Replacements in a nanobody designed against an Acuticoccus putative quinol monooxygenase

Target, a putative quinol monooxygenase from Acuticoccus: MPKVAILPIFELRPGCRPDFVARVKRQRDDTLREEPGCLRFDVLEPDIASDRVVLYEVYETQDDLDRHRETAHYASFREDTDPLVQSVDRSVFTVLD

Starting nanobody, numbered sequentially along the chain: QVQLVESGGGLVQAGGSLRLSCAASRRSISLYLMAWFRQAPGKEREFVAKINSDGGSTTYGDSVKGRFTISRDKGKNTVYLQMDSLKPEDTAVYYCAAIPFNTTSTSAFRFDYWGQGTQVTVSS

This is the structural model for those sequences.
């Protein structure tokens, strides 16, 4: 089964970037620690000043990504960060050989 | 990922009833908080009803409370919206939505998975 990737692009509410970055780094650590199916989780910031944060995540299978979103730590992350987010662009990609 | 398909929309006279269905696939709805939202032309999506994944606790928007009932059938992996005493202001596209955790929020932003919508038109 092909690996899957997501590249969430968060547009944050003004002034919320430091709090969001701190929280998403804990989510990254929880995900990498608890989920063998998470192969990569990077927290990216733009080269220029902005209220944008991008994640680059790779999972072994679609089922691993589905299970990631069903974890308690993901639910906690969403509870803490949804108020900080103005919008998010989410798409799922298949990693090509 | 969970996929959601709504059905049961249509044209109905004021005072009438409709039952909407949301068939889910690829994941069990027993793990998901399920909700209905609606969107009238030129308006933002409005919360209608939600049903929690665990005990099945339900919450309703003020404008539909007492007239609409959300329910589910885990065996059919389907969520329903029974709409009674329909009014012209209930005219909208109705969307099924889901997230894999419970929340007290009724904001559409909170929900990750959406169906394509089904049109409900209530004539006077």

Every structure and outcome here came from a computational prediction, and none was measured in the lab.

The first replacement was D112E in the binder's CDR3, where Asp112 formed salt bridges with target Arg78 and Arg90. The variant underperformed in silico and was dropped. Its binding mode was uncertain, so the contacts could not show why a longer side chain of the same charge hurt.

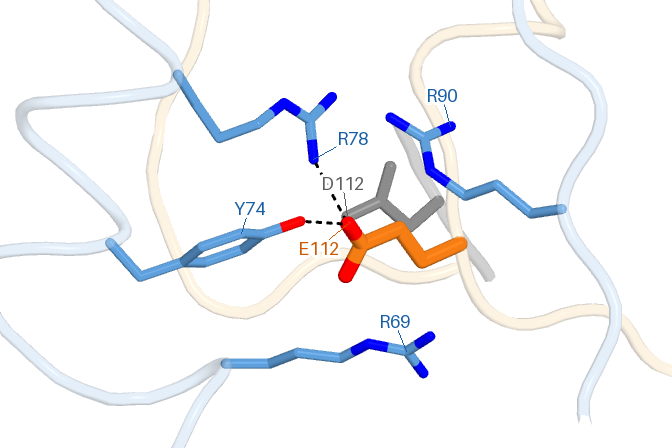
D112E near target Arg69, Tyr74, Arg78 and Arg90, with the old side chain gray, the new one orange and target residues blue. Only one of the repeated predictions is pictured each time, with dashes for its possible hydrogen bonds; the text follows the consensus of the predictions, so the two can differ.

F101Y added a hydroxyl to a CDR3 ring that rested against Tyr74, Ala75 and Arg78 on a target helix. It was predicted to bind worse and was discarded. Tyrosine kept the same neighbors, and binder Arg110 gained a salt bridge to target Glu79. The hydroxyl found no hydrogen-bond partner on the target, so it may have shed water for no return.

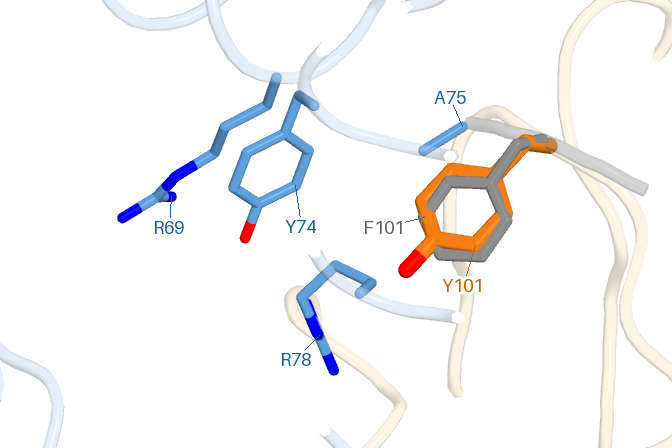
F101Y with target Arg69, Tyr74, Ala75 and Arg78.

Y32N replaced a CDR1 tyrosine that lay against target Glu70 and hydrogen-bonded to it. Predicted binding was about the same, and the parent sequence stayed. Asn32 made no lasting contact, and binder Arg27 lost its salt bridges. Binder Arg26, however, paired with target Asp63, and binder Ile29 met target Asp66, a rearrangement that perhaps offset the losses.

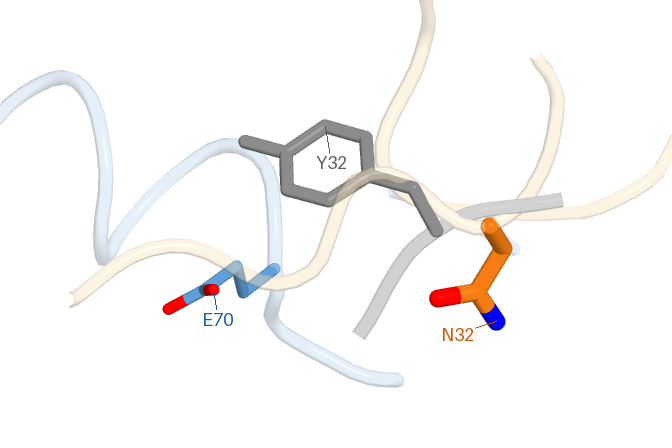
Y32N beside target Glu70.

L33D changed a CDR1 leucine with no consistent target contact. It was computed to be strongly unfavorable and was dropped. The complex could not be placed reliably. Leucine may have supported the binder's own loops, a job poorly suited to a charged side chain.

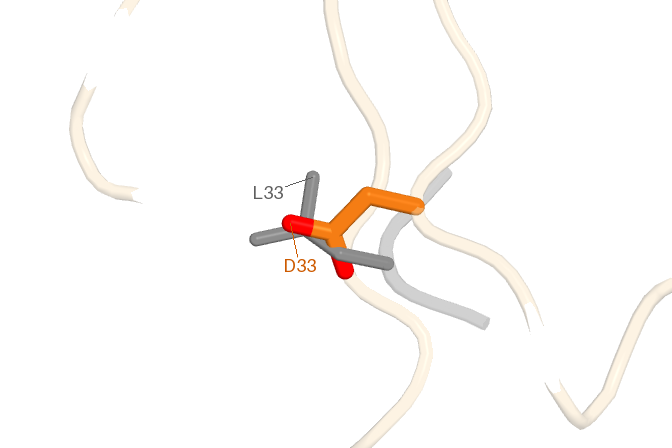
L33D, with no target residue near enough to draw.

T103L and D112E were made together in CDR3. Thr103 had no regular partner on the target, while Asp112 paired with target Arg78 and Arg90. This variant outperformed the parent sequence in silico and took its place. Leu103 only grazed target Arg78 and Asp82. Glu112 kept both salt bridges, added another to target Arg69 and hydrogen-bonded to target Tyr74, while binder Phe109 gained a backbone hydrogen bond to target Arg90. Since D112E alone had been unfavorable, leucine may have settled the loop so that glutamate's reach became useful, but T103L was never tested alone.

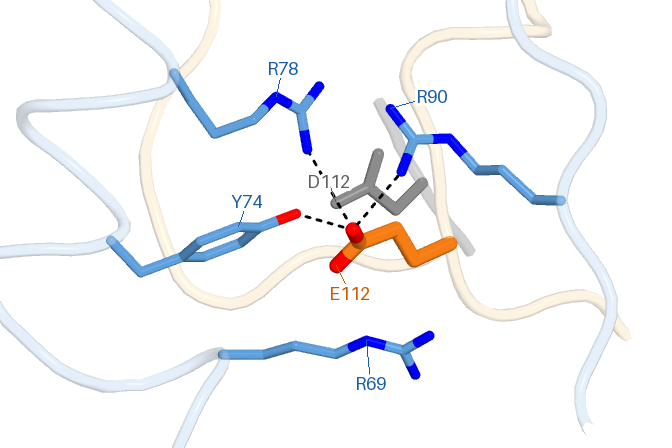
D112E among target Arg69, Tyr74, Arg78 and Arg90.

F109D put an acid in place of a CDR3 ring that lay along target strand residues Gln86, Ser87 and Val88, with its backbone hydrogen-bonded to target Arg90. The variant was predicted to bind much worse and was not kept. It yielded no dependable arrangement of the complex. Perhaps this parent sequence could not spare the ring's packing.

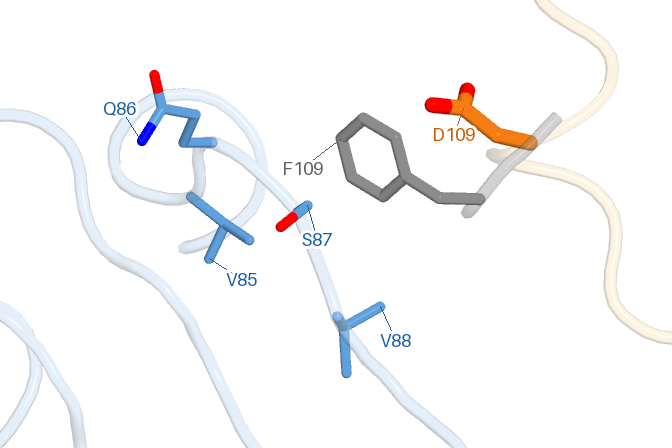
F109D against target Val85, Gln86, Ser87 and Val88.

L31R altered a CDR1 leucine that had no persistent contact with the target. It was computed to be favorable and became part of the parent sequence. Arg31 had no such contact either, leaving the gain unexplained. One possibility was longer-range attraction to the acidic target helix that CDR1 faced.

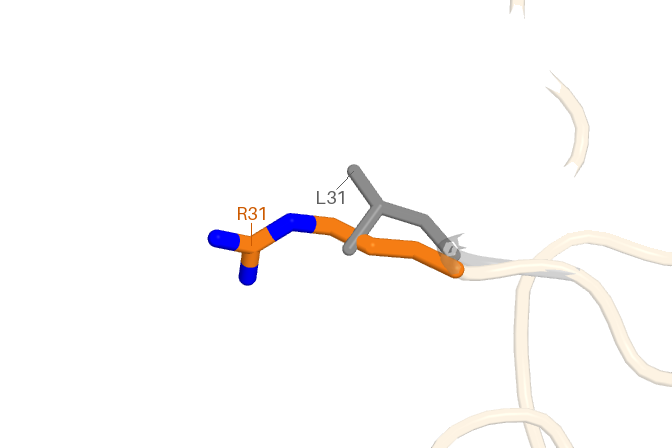
L31R, with no target residue within drawing range.

I99V removed a methyl group from a CDR3 residue that only brushed target Arg78. The variant underperformed by a wide margin in silico and was set aside. Valine brushed the same arginine, so the contacts offered no explanation. Isoleucine's extra bulk may have braced the loop from within.

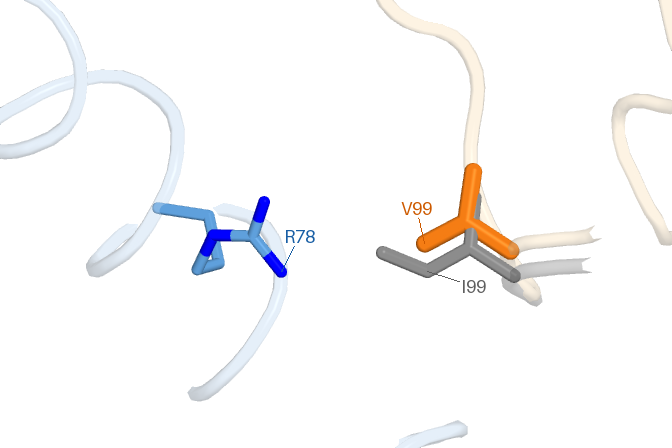
I99V near target Arg78.

F111N exchanged a CDR3 ring in marginal contact with target Arg90 for a small polar amide. Predicted binding was far worse, and Phe111 was retained. No trustworthy complex emerged. The ring had probably mattered more for holding the shape of CDR3 than for touching the target.

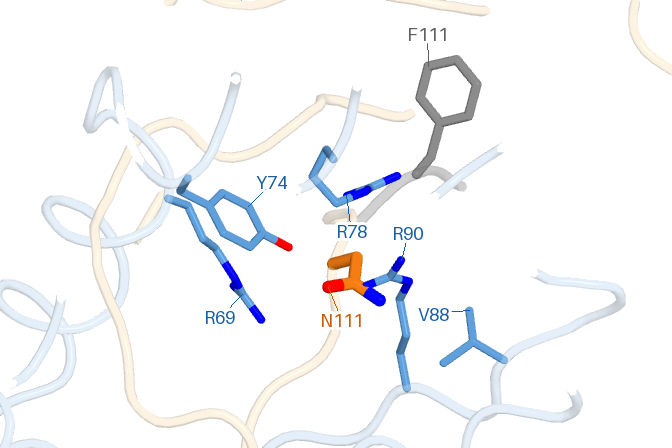
F111N overlaid on the parent sequence's pose, with target Arg69, Tyr74, Arg78, Val88 and Arg90.

Y32D was combined with I99V. Binder Tyr32 packed against and hydrogen-bonded to target Glu70, and binder Ile99 skimmed target Arg78. The pair was computed to be highly unfavorable and was dropped. Its position on the target was unresolved. Asp32 might have repelled Glu70, but I99V alone had already caused a large loss.

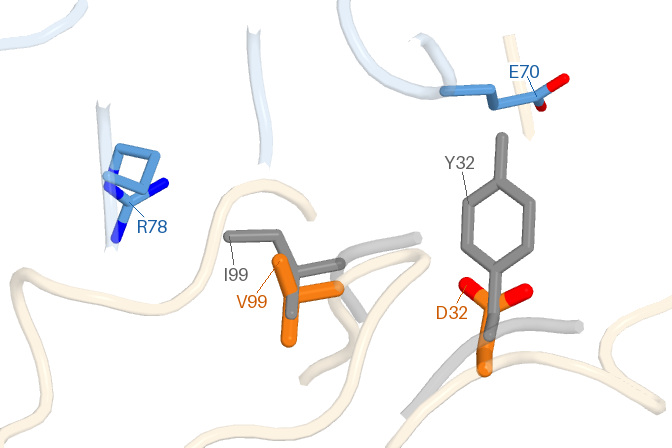
Y32D and I99V with target Glu70 and Arg78.

F109Q offered a neutral amide where the binder's ring met target Gln86, Ser87 and Val88. It performed about level with the parent sequence in silico and was not adopted. Gln109 touched Ser87, hydrogen-bonded to the backbone of Val88 and kept the backbone bond to target Arg90. Binder Arg110 traded its salt bridge with target Asp82 for a hydrogen bond to the backbone of target Val85. Polar bonds to the target's main chain apparently made up for the lost packing.

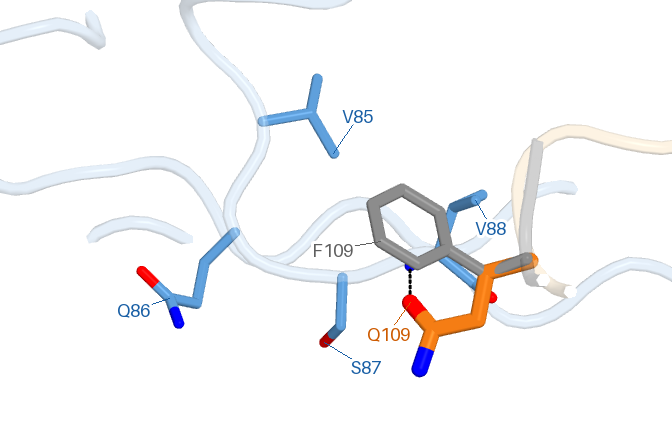
F109Q alongside target Val85, Gln86, Ser87 and Val88.

R27H and F109H came together. In CDR1, Arg27 formed salt bridges with target Asp63 and Glu70 and leaned on Asp66, although it also lay near the positive Arg67. Binder Phe109 covered target Gln86 through Val88. Predicted binding was essentially unchanged, so the parent sequence stood. His27 made only a hydrogen bond to Glu70, while His109 bonded to the backbone of Gln86 and Val88. A loss at one site could have masked a gain at the other.

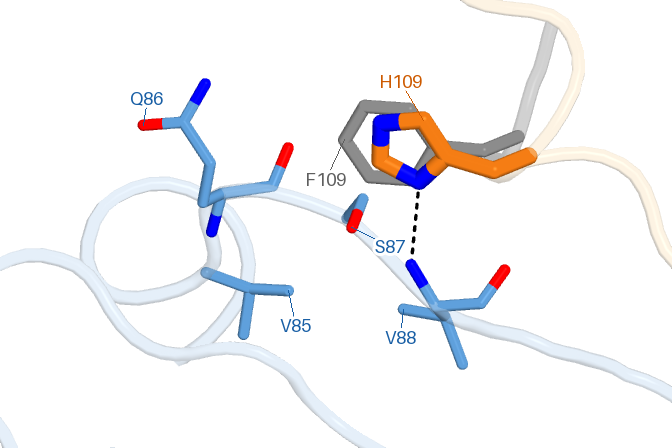
F109H next to target Val85, Gln86, Ser87 and Val88.

F101Y was paired with Y113F in CDR3. Phe101 sat against target Tyr74, Ala75 and Arg78, and Tyr113 hydrogen-bonded to target Asp66 and Arg69. The variant was predicted to bind far worse and was discarded. No clear binding mode remained. Removing the Tyr113 hydroxyl plausibly compounded the earlier cost of F101Y, though their shares could not be separated.

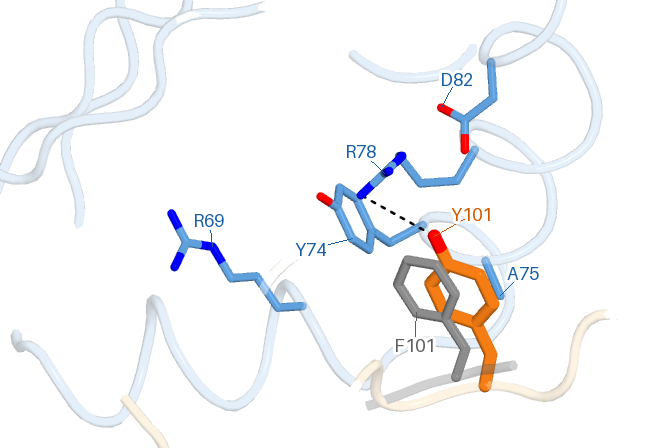
F101Y with target Arg69, Tyr74, Ala75, Arg78 and Asp82.

R27Q and Y32F changed two CDR1 residues that both engaged target Glu70, with Arg27 also pairing with target Asp63. Together they badly underperformed in silico, and neither was kept. The binder's placement was uncertain. Losing both a positive charge and a hydroxyl may have left too little to hold the acidic helix.

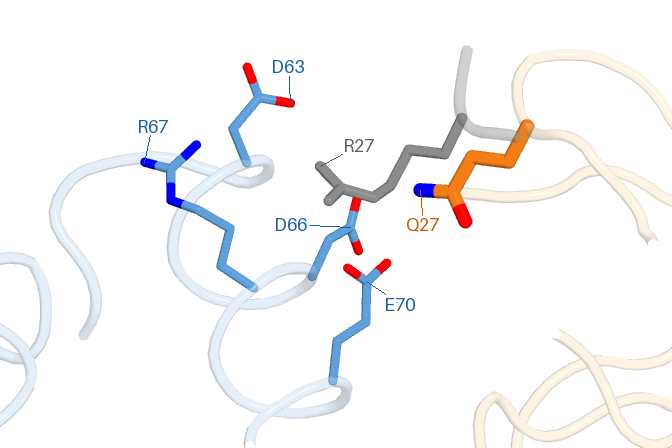
R27Q facing target Asp63, Asp66, Arg67 and Glu70.

R27F, made alone, replaced the binder arginine that bridged target Asp63 and Glu70. It was computed to be very unfavorable and was dropped. Again, no reliable complex was obtained. Unlike arginine or histidine, phenylalanine could not donate a side-chain hydrogen bond, which likely made it a poor neighbor for these carboxylates.

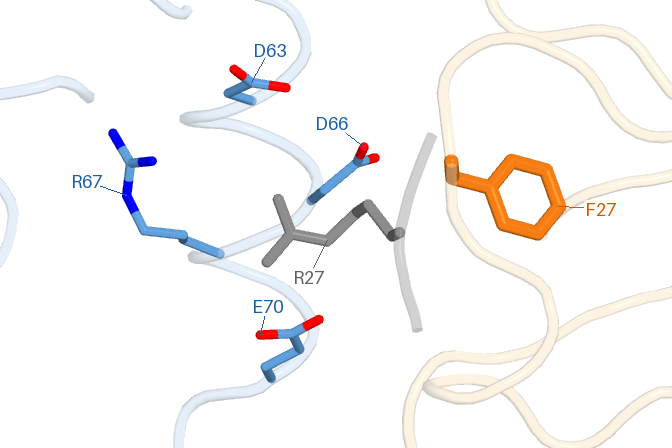
R27F with target Asp63, Asp66, Arg67 and Glu70.

L103F enlarged the CDR3 leucine that lightly touched target Arg78 and Asp82. Predicted binding worsened, so leucine stayed. Phe103 held no consistent target contact, and its rigid ring may have fitted the loop less well.

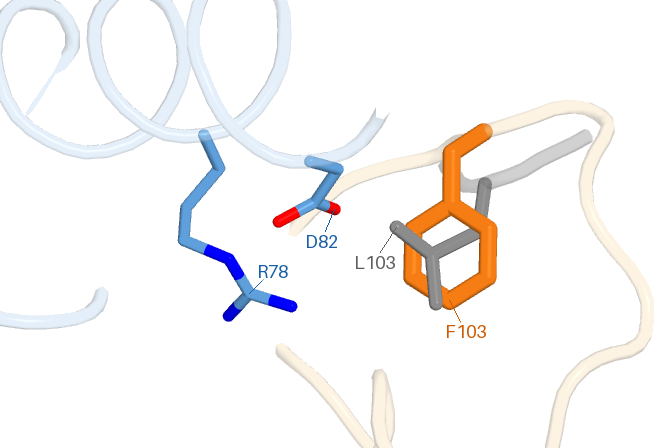
L103F near target Arg78 and Asp82.

F109D was tried again, now with Arg31 in the binder. Phe109 still lay along target Gln86, Ser87 and Val88. This time the variant outperformed the parent sequence in silico and was carried forward. Asp109 touched Val88, hydrogen-bonded to its backbone and kept the backbone bond to target Arg90. Binder Arg110 gave up its salt bridge with target Asp82 and bonded to the backbone of target Val85. Glutamine had made similar contacts without a gain, so contacts alone did not explain the result. Only L31R distinguished this variant from the earlier F109D, suggesting that Arg31 balanced the added charge or steadied the binding mode.

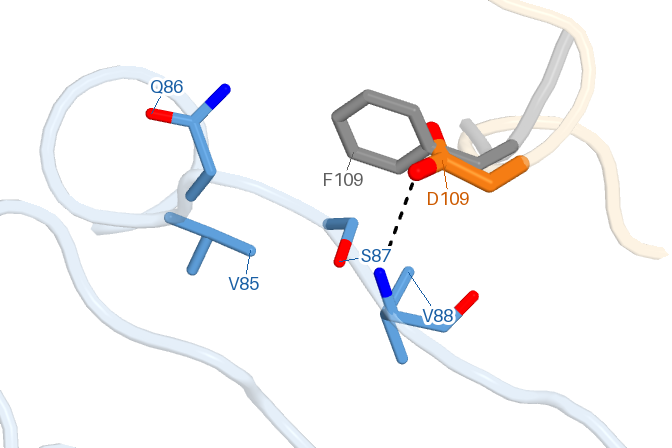
F109D beside target Val85, Gln86, Ser87 and Val88.

That variant, carrying L31R, T103L, F109D and D112E, was the best overall. It had a confidently modelled interface and was predicted to bind far better than the starting nanobody.

Final sequence: QVQLVESGGGLVQAGGSLRLSCAASRRSISRYLMAWFRQAPGKEREFVAKINSDGGSTTYGDSVKGRFTISRDKGKNTVYLQMDSLKPEDTAVYYCAAIPFNLTSTSADRFEYWGQGTQVTVSS

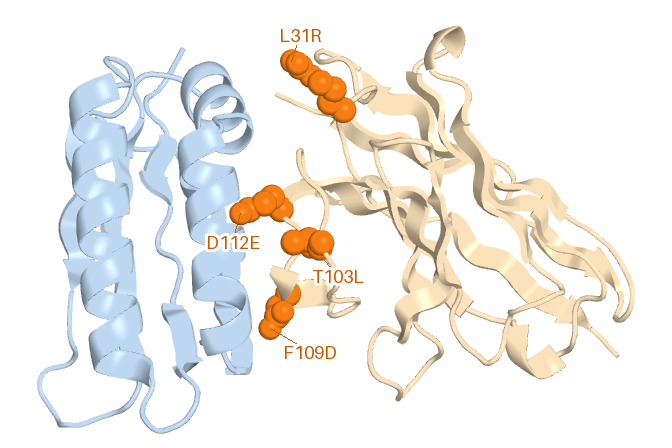
The final complex, with the target pale blue, the binder pale orange and side chains that differ from the start shown as orange spheres.

For this target, the predictions favored a binder that met the acidic Asp63, Asp66 and Glu70 with hydrogen-bond donors, here binder Arg27, Tyr32 and Tyr113. Target Arg69, Arg78 and Arg90 called for an acid at binder position 112, with glutamate favored when accompanied by Leu103. The patch at target Tyr74 and Ala75 preferred phenylalanine to tyrosine at binder position 101. Along the target strand at Val88, binder position 109 accepted a ring or a polar side chain able to bond to the backbone, and aspartate did best, but only once Arg31 was present.

The predictions argued against phenylalanine at binder positions 27 and 103, and against making Leu33, Ile99 or Phe111 smaller or polar, even though those three scarcely met the target. They also favored retesting a replacement after the parent sequence changed, since both D112E and F109D reversed their computed effect in different company.